# Fitting a nanobody to a PilZ domain surface

The surface that this nanobody covers is a set of strands and connecting loops on a PilZ domain-containing protein from Sphingomonas. It offers a nonpolar patch, built around a tryptophan and a methionine, with arginines and other polar residues nearby.

Target sequence: MDGFSGDAKGAPNSSPSDQRAHERNPALLMAMLQLEDDDEGPQQVRIRNLSERGLMAEPGYPVSVGTVAVLDLPGVGAVQGKVAWSAEGRIGIALDDSIDPAAVQAAGDS

Starting nanobody: QVQLQESGGGLVQAGGSLRLSCVASGRNISNDFMVWFRQAPGKERKFVAAILSGVTDYAESVKGRFTISRDNAKNTVHLQMNSLKPEDTAVYYCHSVDLEDLEQYWGKGTQVTVSS

Folding the sequences together gives this model.
Amino acid sequence: MDGFSGDAKGAPNSSPSDQRAHERNPALLMAMLQLEDDDEGPQQVRIRNLSERGLMAEPGYPVSVGTVAVLDLPGVGAVQGKVAWSAEGRIGIALDDSIDPAAVQAAGDS
Amino acid sequence: QVQLQESGGGLVQAGGSLRLSCVASGRNISNDFMVWFRQAPGKERKFVAAILSGVTDYAESVKGRFTISRDNAKNTVHLQMNSLKPEDTAVYYCHSVDLEDLEQYWGKGTQVTVSS
Repeated sequence: MDGFSGDAKGAPNSSPSDQRAHERNPALLMAMLQLEDDDEGPQQVRIRNLSERGLMAEPGYPVSVGTVAVLDLPGVGAVQGKVAWSAEGRIGIALDDSIDPAAVQAAGDS
Repeated sequence: QVQLQESGGGLVQAGGSLRLSCVASGRNISNDFMVWFRQAPGKERKFVAAILSGVTDYAESVKGRFTISRDNAKNTVHLQMNSLKPEDTAVYYCHSVDLEDLEQYWGKGTQVTVSS
């Protein structure tokens, strides 16, 4: 469970409320990712974490630090950043400009 | 001069706990991308956990057992390691990336050894 838990835990009976944390889980947030050295081309990736200034994504292969990344995030559109670290198919991306994570979360929920 | 100094490693029995700390000097790391890596003998460095602005991610092998956290007042990042297993044995490295210019900083590592 992470920071997306502004939830409506209203079900009074047998258990939907016990699962509201699961419904808020950002595991469903997907975005299109393009990397500047793009032998792989644009690809849909899971966004594992998201903040105003960065995000973690999982392209599944190593990417050099400093590589320019463009993501098409639901709710905010195209954003650009640079790979800040890469390990085991995960990358951390430092965004060039701040974004509103709540706008992305709201769009991803719909 | 920027330095990252890890501490809190040591020898522990399987099932035990350790808490690692990484204290930074020479720069404020509160806005850095902070990552813990580990390296077992003869293996590549592997991702353990990352934190940026309070948002965290973990390698699958440690999820539910390890917790990364940040104490900005002390310019420190921690890794709480519970339910340790022999396969967690490695040198653990603290890594910092400045989001403005992508400068990277590494600590010298702290040894964690988990015996069965």

Numbering runs sequentially along each chain and follows no antibody scheme. All structures and effects on binding come from computational prediction, not measurement. Each round edits the best design so far, the incumbent, and its edits carry forward only if the variant takes the incumbent's place.

## CDR2 and the nonpolar patch

Round 1 makes two edits in the binder's CDR2, p.Leu52Arg and p.Thr56Phe. Leu52 rests against target Gly54, and Thr56 makes a backbone hydrogen bond to target Asn49. The pair is predicted to be severely damaging. No reliable binding arrangement emerges. Arginine may be unwelcome near target Arg53, or phenylalanine may be too bulky, but the two effects cannot be separated.

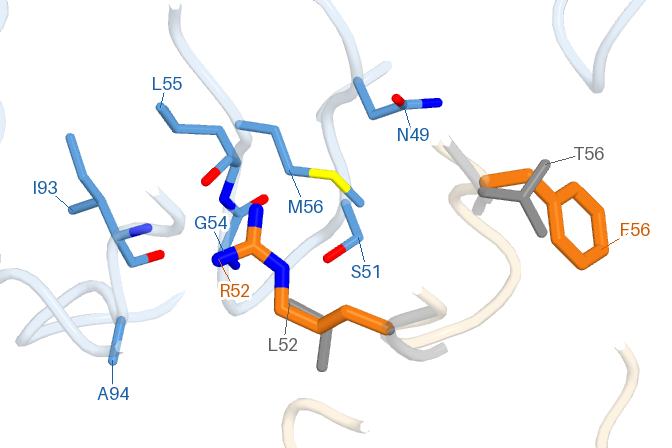
Edits p.Leu52Arg and p.Thr56Phe are overlaid on the earlier pose near target Asn49 and Gly54, with old side chains gray, new ones orange and target residues blue. The close-ups each come from a single predicted structure, whose polar contacts are dashed; a bond that most other predictions lack is treated as absent in the text.

Round 2 combines p.Phe33His with p.Ala59Leu. Phe33, in CDR1, lies against target Met56, Trp85 and Gly92, while Ala59 in CDR2 only grazes target Arg90. Computed binding goes down sharply, and the binder cannot be placed with confidence. Histidine is smaller and more polar than phenylalanine and plausibly covers the nonpolar patch less well, although the added leucine may contribute.

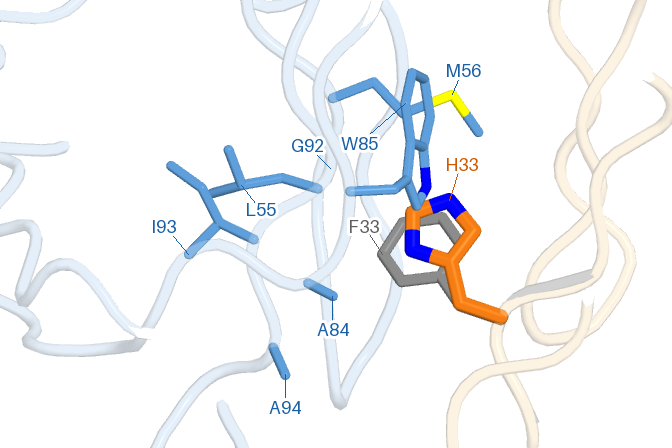
Edit p.Phe33His is overlaid on the earlier pose beside target Met56, Trp85 and Gly92.

In round 3, p.Phe33Arg and p.Val35Leu change two CDR1 residues that both touch target Trp85. The variant is a far poorer predicted binder. Its position on the target is uncertain, so new contacts cannot be assigned. Burying a charge on nonpolar surface is a likely cost, and leucine may also crowd the tryptophan.

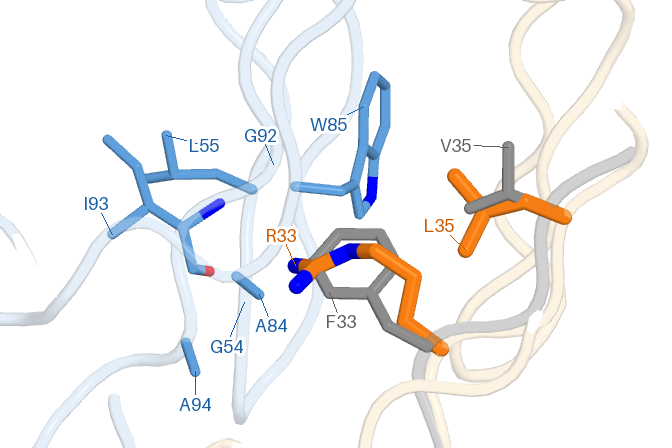
Edits p.Phe33Arg and p.Val35Leu are overlaid on the earlier pose near target Ala84, Trp85 and Gly92.

## Around target Ser51 and Arg53

Round 4 tries p.Leu52Met and p.Ser53Thr in CDR2, where Leu52 meets target Gly54 and Ser53 brushes target Ser51. The pair is predicted to be tolerated, without a clear gain, so the starting design remains the incumbent. Met52 reaches target Gly54, Leu55 and Met56, while Thr53 skims target Ser51 and Glu52. Binder Phe47 adds a backbone hydrogen bond to target Glu88, and binder Val55 meets target Ser51. More contacts need not mean better predicted binding.

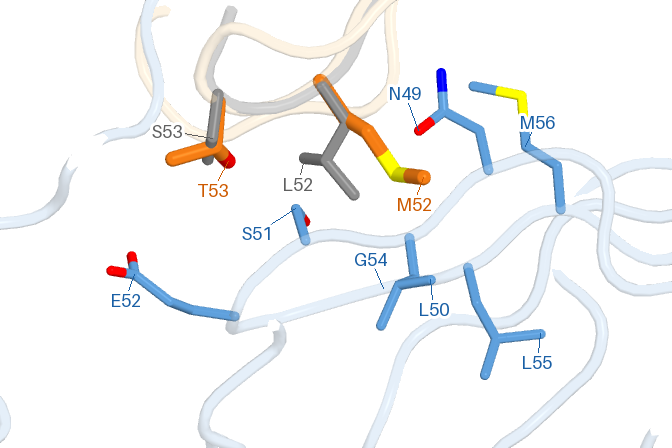
Edits p.Leu52Met and p.Ser53Thr appear near target Ser51, Gly54 and Met56, with the old binder overlaid on the new pose.

Round 5 makes p.Leu52Asp alone, exchanging the leucine on target Gly54 for a short acid. Computed binding is essentially unchanged, and the edit is not kept. Asp52 sits against target Ser51 and hydrogen bonds to it and to the backbone of target Gly54. These bonds may just repay the cost of stripping water from a carboxylate.

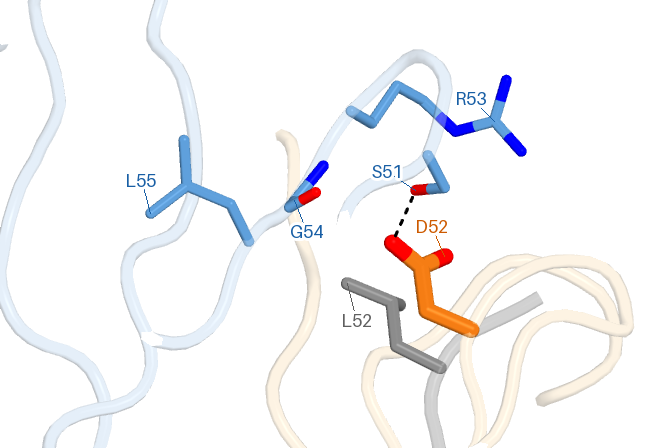
Edit p.Leu52Asp is shown with target Ser51, Arg53 and Gly54.

Round 6 pairs p.Ala50Ser with p.Ser53Thr. In CDR2, Ala50 touches target Met56, and Ser53 hardly reaches target Ser51. Together the edits are predicted to impair binding, and they yield no dependable pose. Since Thr53 appears in the tolerated pair of round 4, suspicion falls on the new hydroxyl beside the methionine, though that edit is not tested alone.

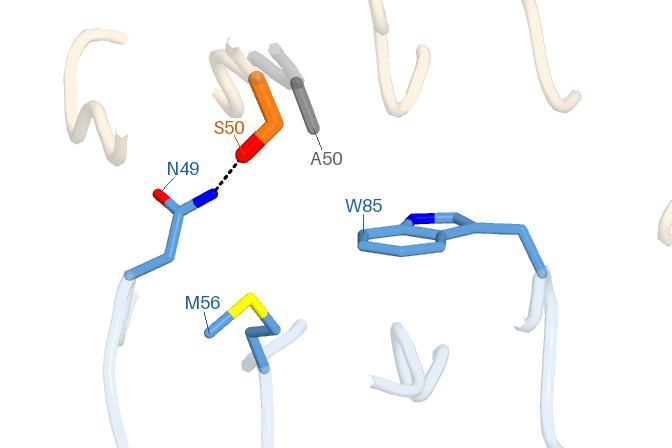
Edit p.Ala50Ser is shown with target Asn49, Met56 and Trp85.

Round 7 introduces two acids, p.Asn31Asp in CDR1 and p.Ser53Asp in CDR2. The old residues make only glancing contact, Asn31 with target Arg53 and Ser53 with target Ser51. Computed binding goes up greatly, and this variant becomes the incumbent.

Both aspartates form salt bridges with target Arg53. Asp31 also lies against that arginine and makes a backbone hydrogen bond to it, while Asp53 touches and hydrogen bonds to target Ser51. Binder Leu52 and Val55 gain contacts with target Arg53 and Ser51, respectively. Charge complementarity around the arginine probably explains the gain, which belongs to the pair.

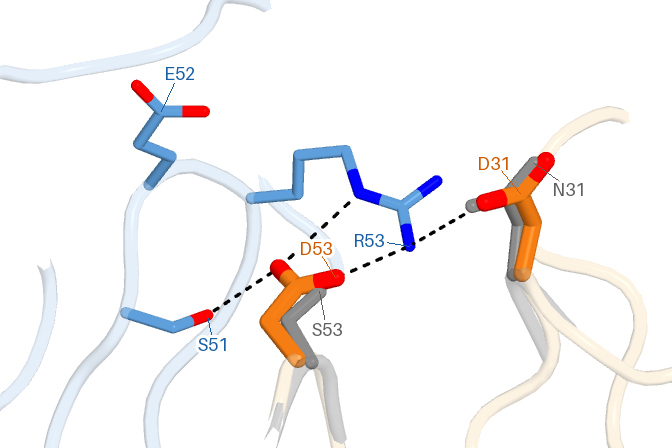
Edits p.Asn31Asp and p.Ser53Asp appear near target Ser51 and Arg53, with the old binder overlaid on the new pose.

Round 8 applies p.Asn28Thr and p.Asp53Ser. Asn28 in CDR1 has no consistent target contact, whereas Asp53 engages target Ser51 and Arg53. The change is predicted to be very harmful. Ser53 only brushes target Ser51, and binder Asp31 loses its interactions with target Arg53, although binder Phe33 picks up target Leu55 and binder Leu52 picks up target Ser51. This suggests that Asp53 helps hold the arginine where Asp31 can reach it.

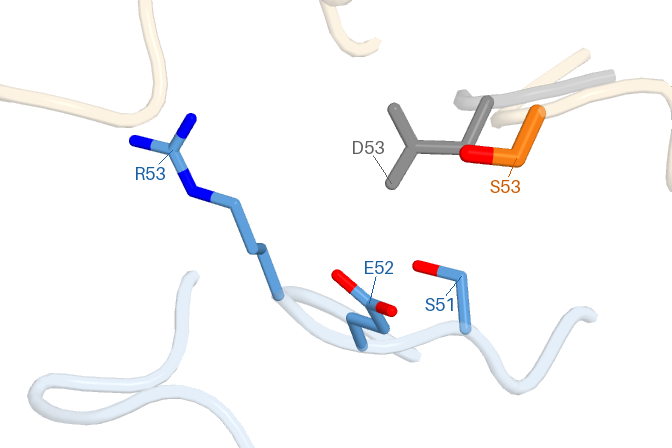
Edit p.Asp53Ser is shown with target Ser51, Glu52 and Arg53.

## The strands beneath the CDRs

In round 9, p.Val55Ser replaces a CDR2 valine lying along target Asn49, Leu50 and Ser51. The result is a poorer predicted binder. Ser55 hydrogen bonds to target Asn49 and the backbone of target Leu50, and still touches Ser51. Elsewhere, binder Phe33 loses target Met56, and binder Asp57 and Tyr58 lose their bonds to target Arg90. The new hydrogen bonds may shift the binder at the expense of these contacts.

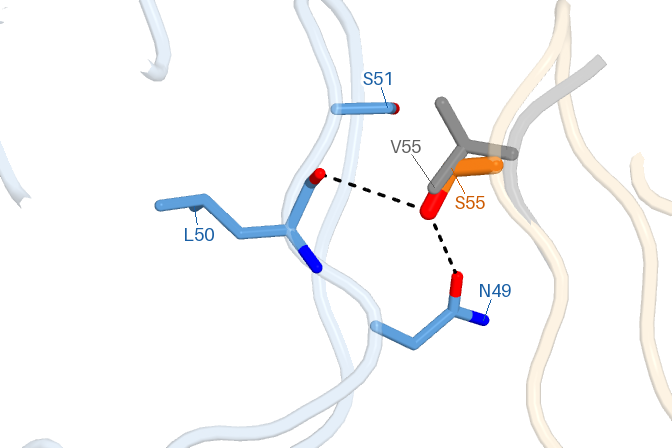
Edit p.Val55Ser appears beside target Asn49, Leu50 and Ser51, with the old binder overlaid on the new pose.

Round 10 joins p.Leu52Ile to p.Leu102Trp. Leu52 now touches target Arg53 and Gly54, and Leu102 in CDR3 covers target Lys82 and Ala84. Computed binding falls steeply. Both new residues keep those partners, and Trp102 adds target Ala94, so the contacts do not explain the loss.

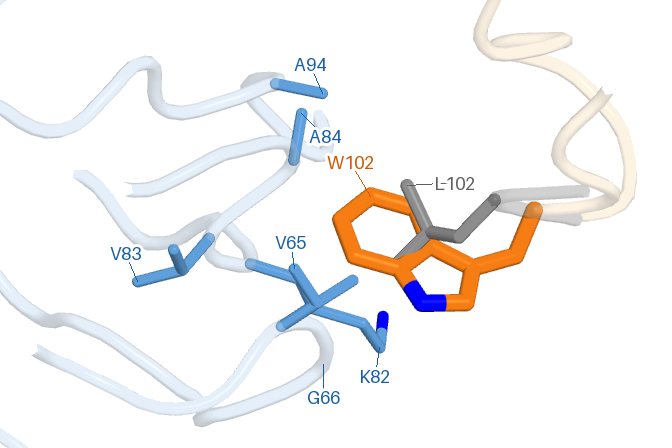
Edit p.Leu102Trp is shown with target Lys82, Ala84 and Ala94.

Round 11 tests p.Phe33Lys with p.Asp57Leu. Phe33 occupies the nonpolar patch, while Asp57 in CDR2 touches target Arg48 and Met56 and forms salt bridges with target Arg48 and Arg90. The edits are predicted to impair binding severely. No trustworthy complex results, probably because they put a charge on nonpolar surface and remove an acid from two arginines. Either could be enough.

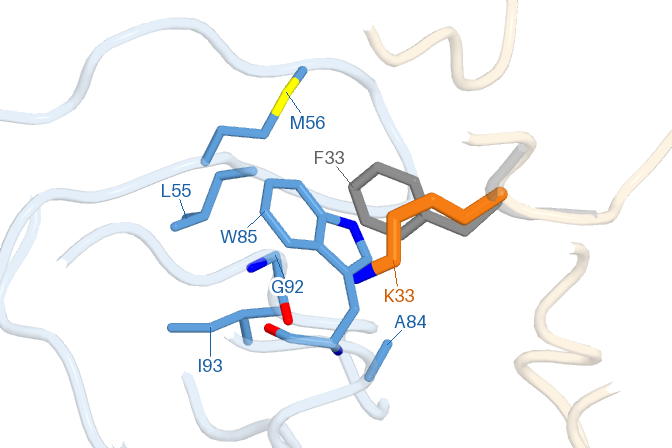
Edit p.Phe33Lys is overlaid on the earlier pose beside target Met56, Trp85 and Gly92.

Round 12 makes p.Val55Ala, shortening the side chain that lies on target Asn49, Leu50 and Ser51. The edit is predicted to be highly advantageous and joins Asp31 and Asp53 in the incumbent. Ala55 touches the same three residues, so contacts alone give no explanation. Perhaps a smaller side chain lets CDR2 settle comfortably, provided that it lacks serine's hydroxyl and its demand for hydrogen bonds.

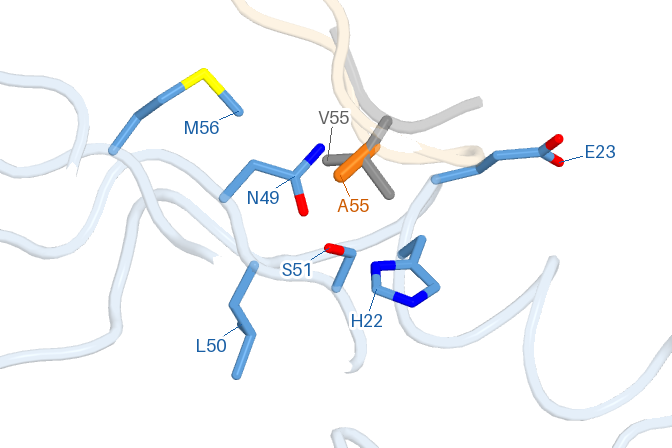
Edit p.Val55Ala is shown with target Asn49, Leu50 and Ser51.

In round 13, p.Val35Tyr changes the CDR1 valine that rests on target Trp85. This single edit gives a much poorer predicted binder, with no well-defined placement on the target. The likeliest reading is that the space beside the tryptophan cannot take a large ring, which would also fit the result with leucine in round 3.

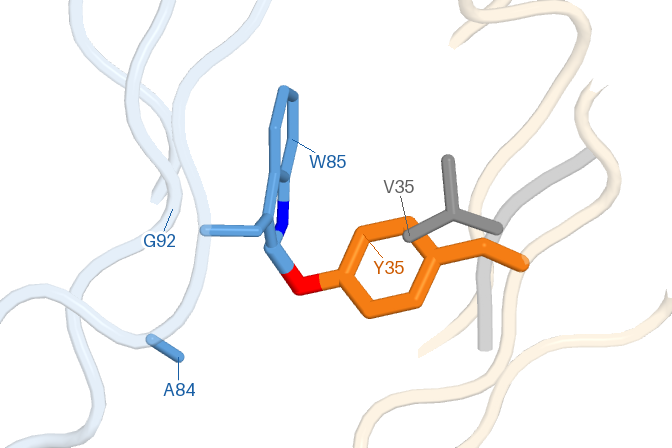
Edit p.Val35Tyr is shown with target Ala84, Trp85 and Gly92.

## CDR2 and the polar rim

Round 14 makes p.Tyr58Gln at a CDR2 residue whose backbone hydrogen bonds to target Arg90. The edit is predicted to be harmless but offers no clear advantage, so tyrosine stays. Gln58 keeps the same bond, as is reasonable for an interaction that does not use the binder's side chain.

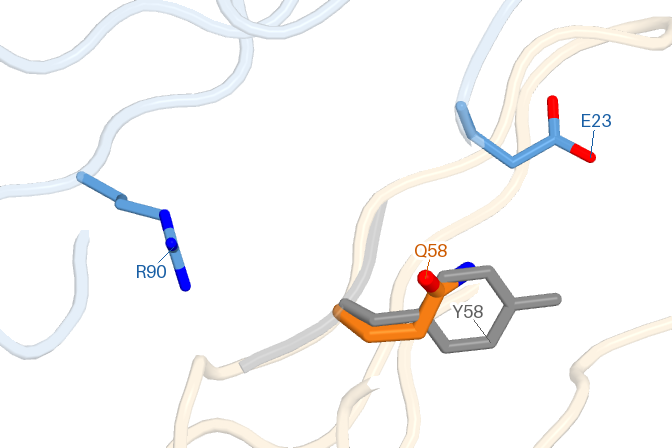
Edit p.Tyr58Gln is shown with target Glu23 and Arg90.

Round 15 combines p.Asp53Tyr and p.Asp57Tyr. Asp53 bonds to target Ser51 and Arg53, and Asp57 pairs with target Arg48 and Arg90. Computed binding drops far below the incumbent's, and the pose becomes unreliable. Neutral rings cannot replace the salt bridges and need more room, which probably accounts for the loss, though each edit's share is unknown.

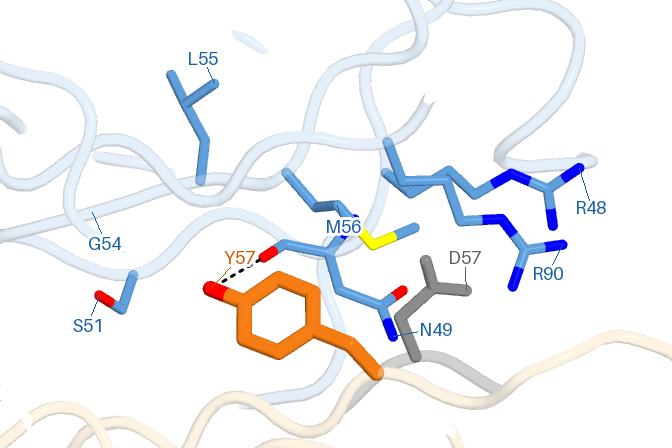
Edit p.Asp57Tyr is shown with target Arg48, Met56 and Arg90.

Round 16 brings together p.Asn28Thr in CDR1 and p.Gly54His in CDR2. Neither of the old binder residues touches the target consistently. The pair is predicted to be helpful, and the variant becomes the incumbent. Neither new residue makes a lasting contact either, so contacts leave the gain unexplained. An effect on loop shape is possible, but it cannot be assigned to one edit.

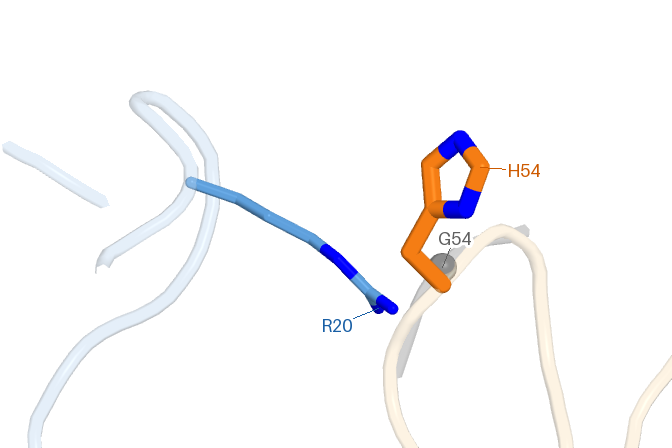
Edit p.Gly54His is shown with target Arg20.

## The interface as a whole

The best design overall comes from round 16 and carries p.Asn28Thr, p.Asn31Asp, p.Ser53Asp, p.Gly54His and p.Val55Ala. It is a far better predicted binder than the starting nanobody, and its interface is modelled with confidence.

Final nanobody: QVQLQESGGGLVQAGGSLRLSCVASGRTISDDFMVWFRQAPGKERKFVAAILDHATDYAESVKGRFTISRDNAKNTVHLQMNSLKPEDTAVYYCHSVDLEDLEQYWGKGTQVTVSS

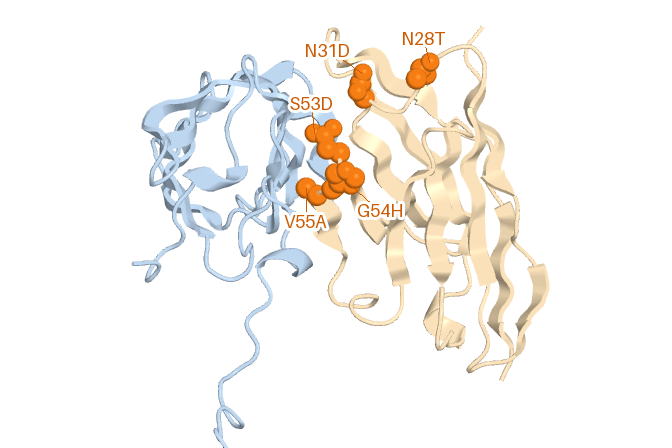
The whole final complex shows the target in pale blue, the binder in pale orange and side chains that differ from the start as orange spheres.

The predictions favor a nonpolar centre flanked by acids. In the centre, binder Phe33 and the compact Val35 and Ala50 cover the patch around target Trp85, supported by framework Phe47, while CDR3 lays aliphatic side chains over target Ala84 and Ala94. At the rim, binder Asp31 and Asp53 share target Arg53, and binder Asp57 pairs with target Arg48 and Arg90. Binder position 55 does best with alanine, small and nonpolar. Positions 52 and 58 accept some variation, and Thr28 with His54 is favored as a pair.

The predictions argue against polar or charged residues at binder position 33, bulk at 35, a hydroxyl at 50 or 55, loss of the acids at 53 and 57, and the combinations Arg52 with Phe56 and Ile52 with Trp102. Of these warnings, only those against Tyr35 and Ser55 rest on single edits; the others are inferred from pairs.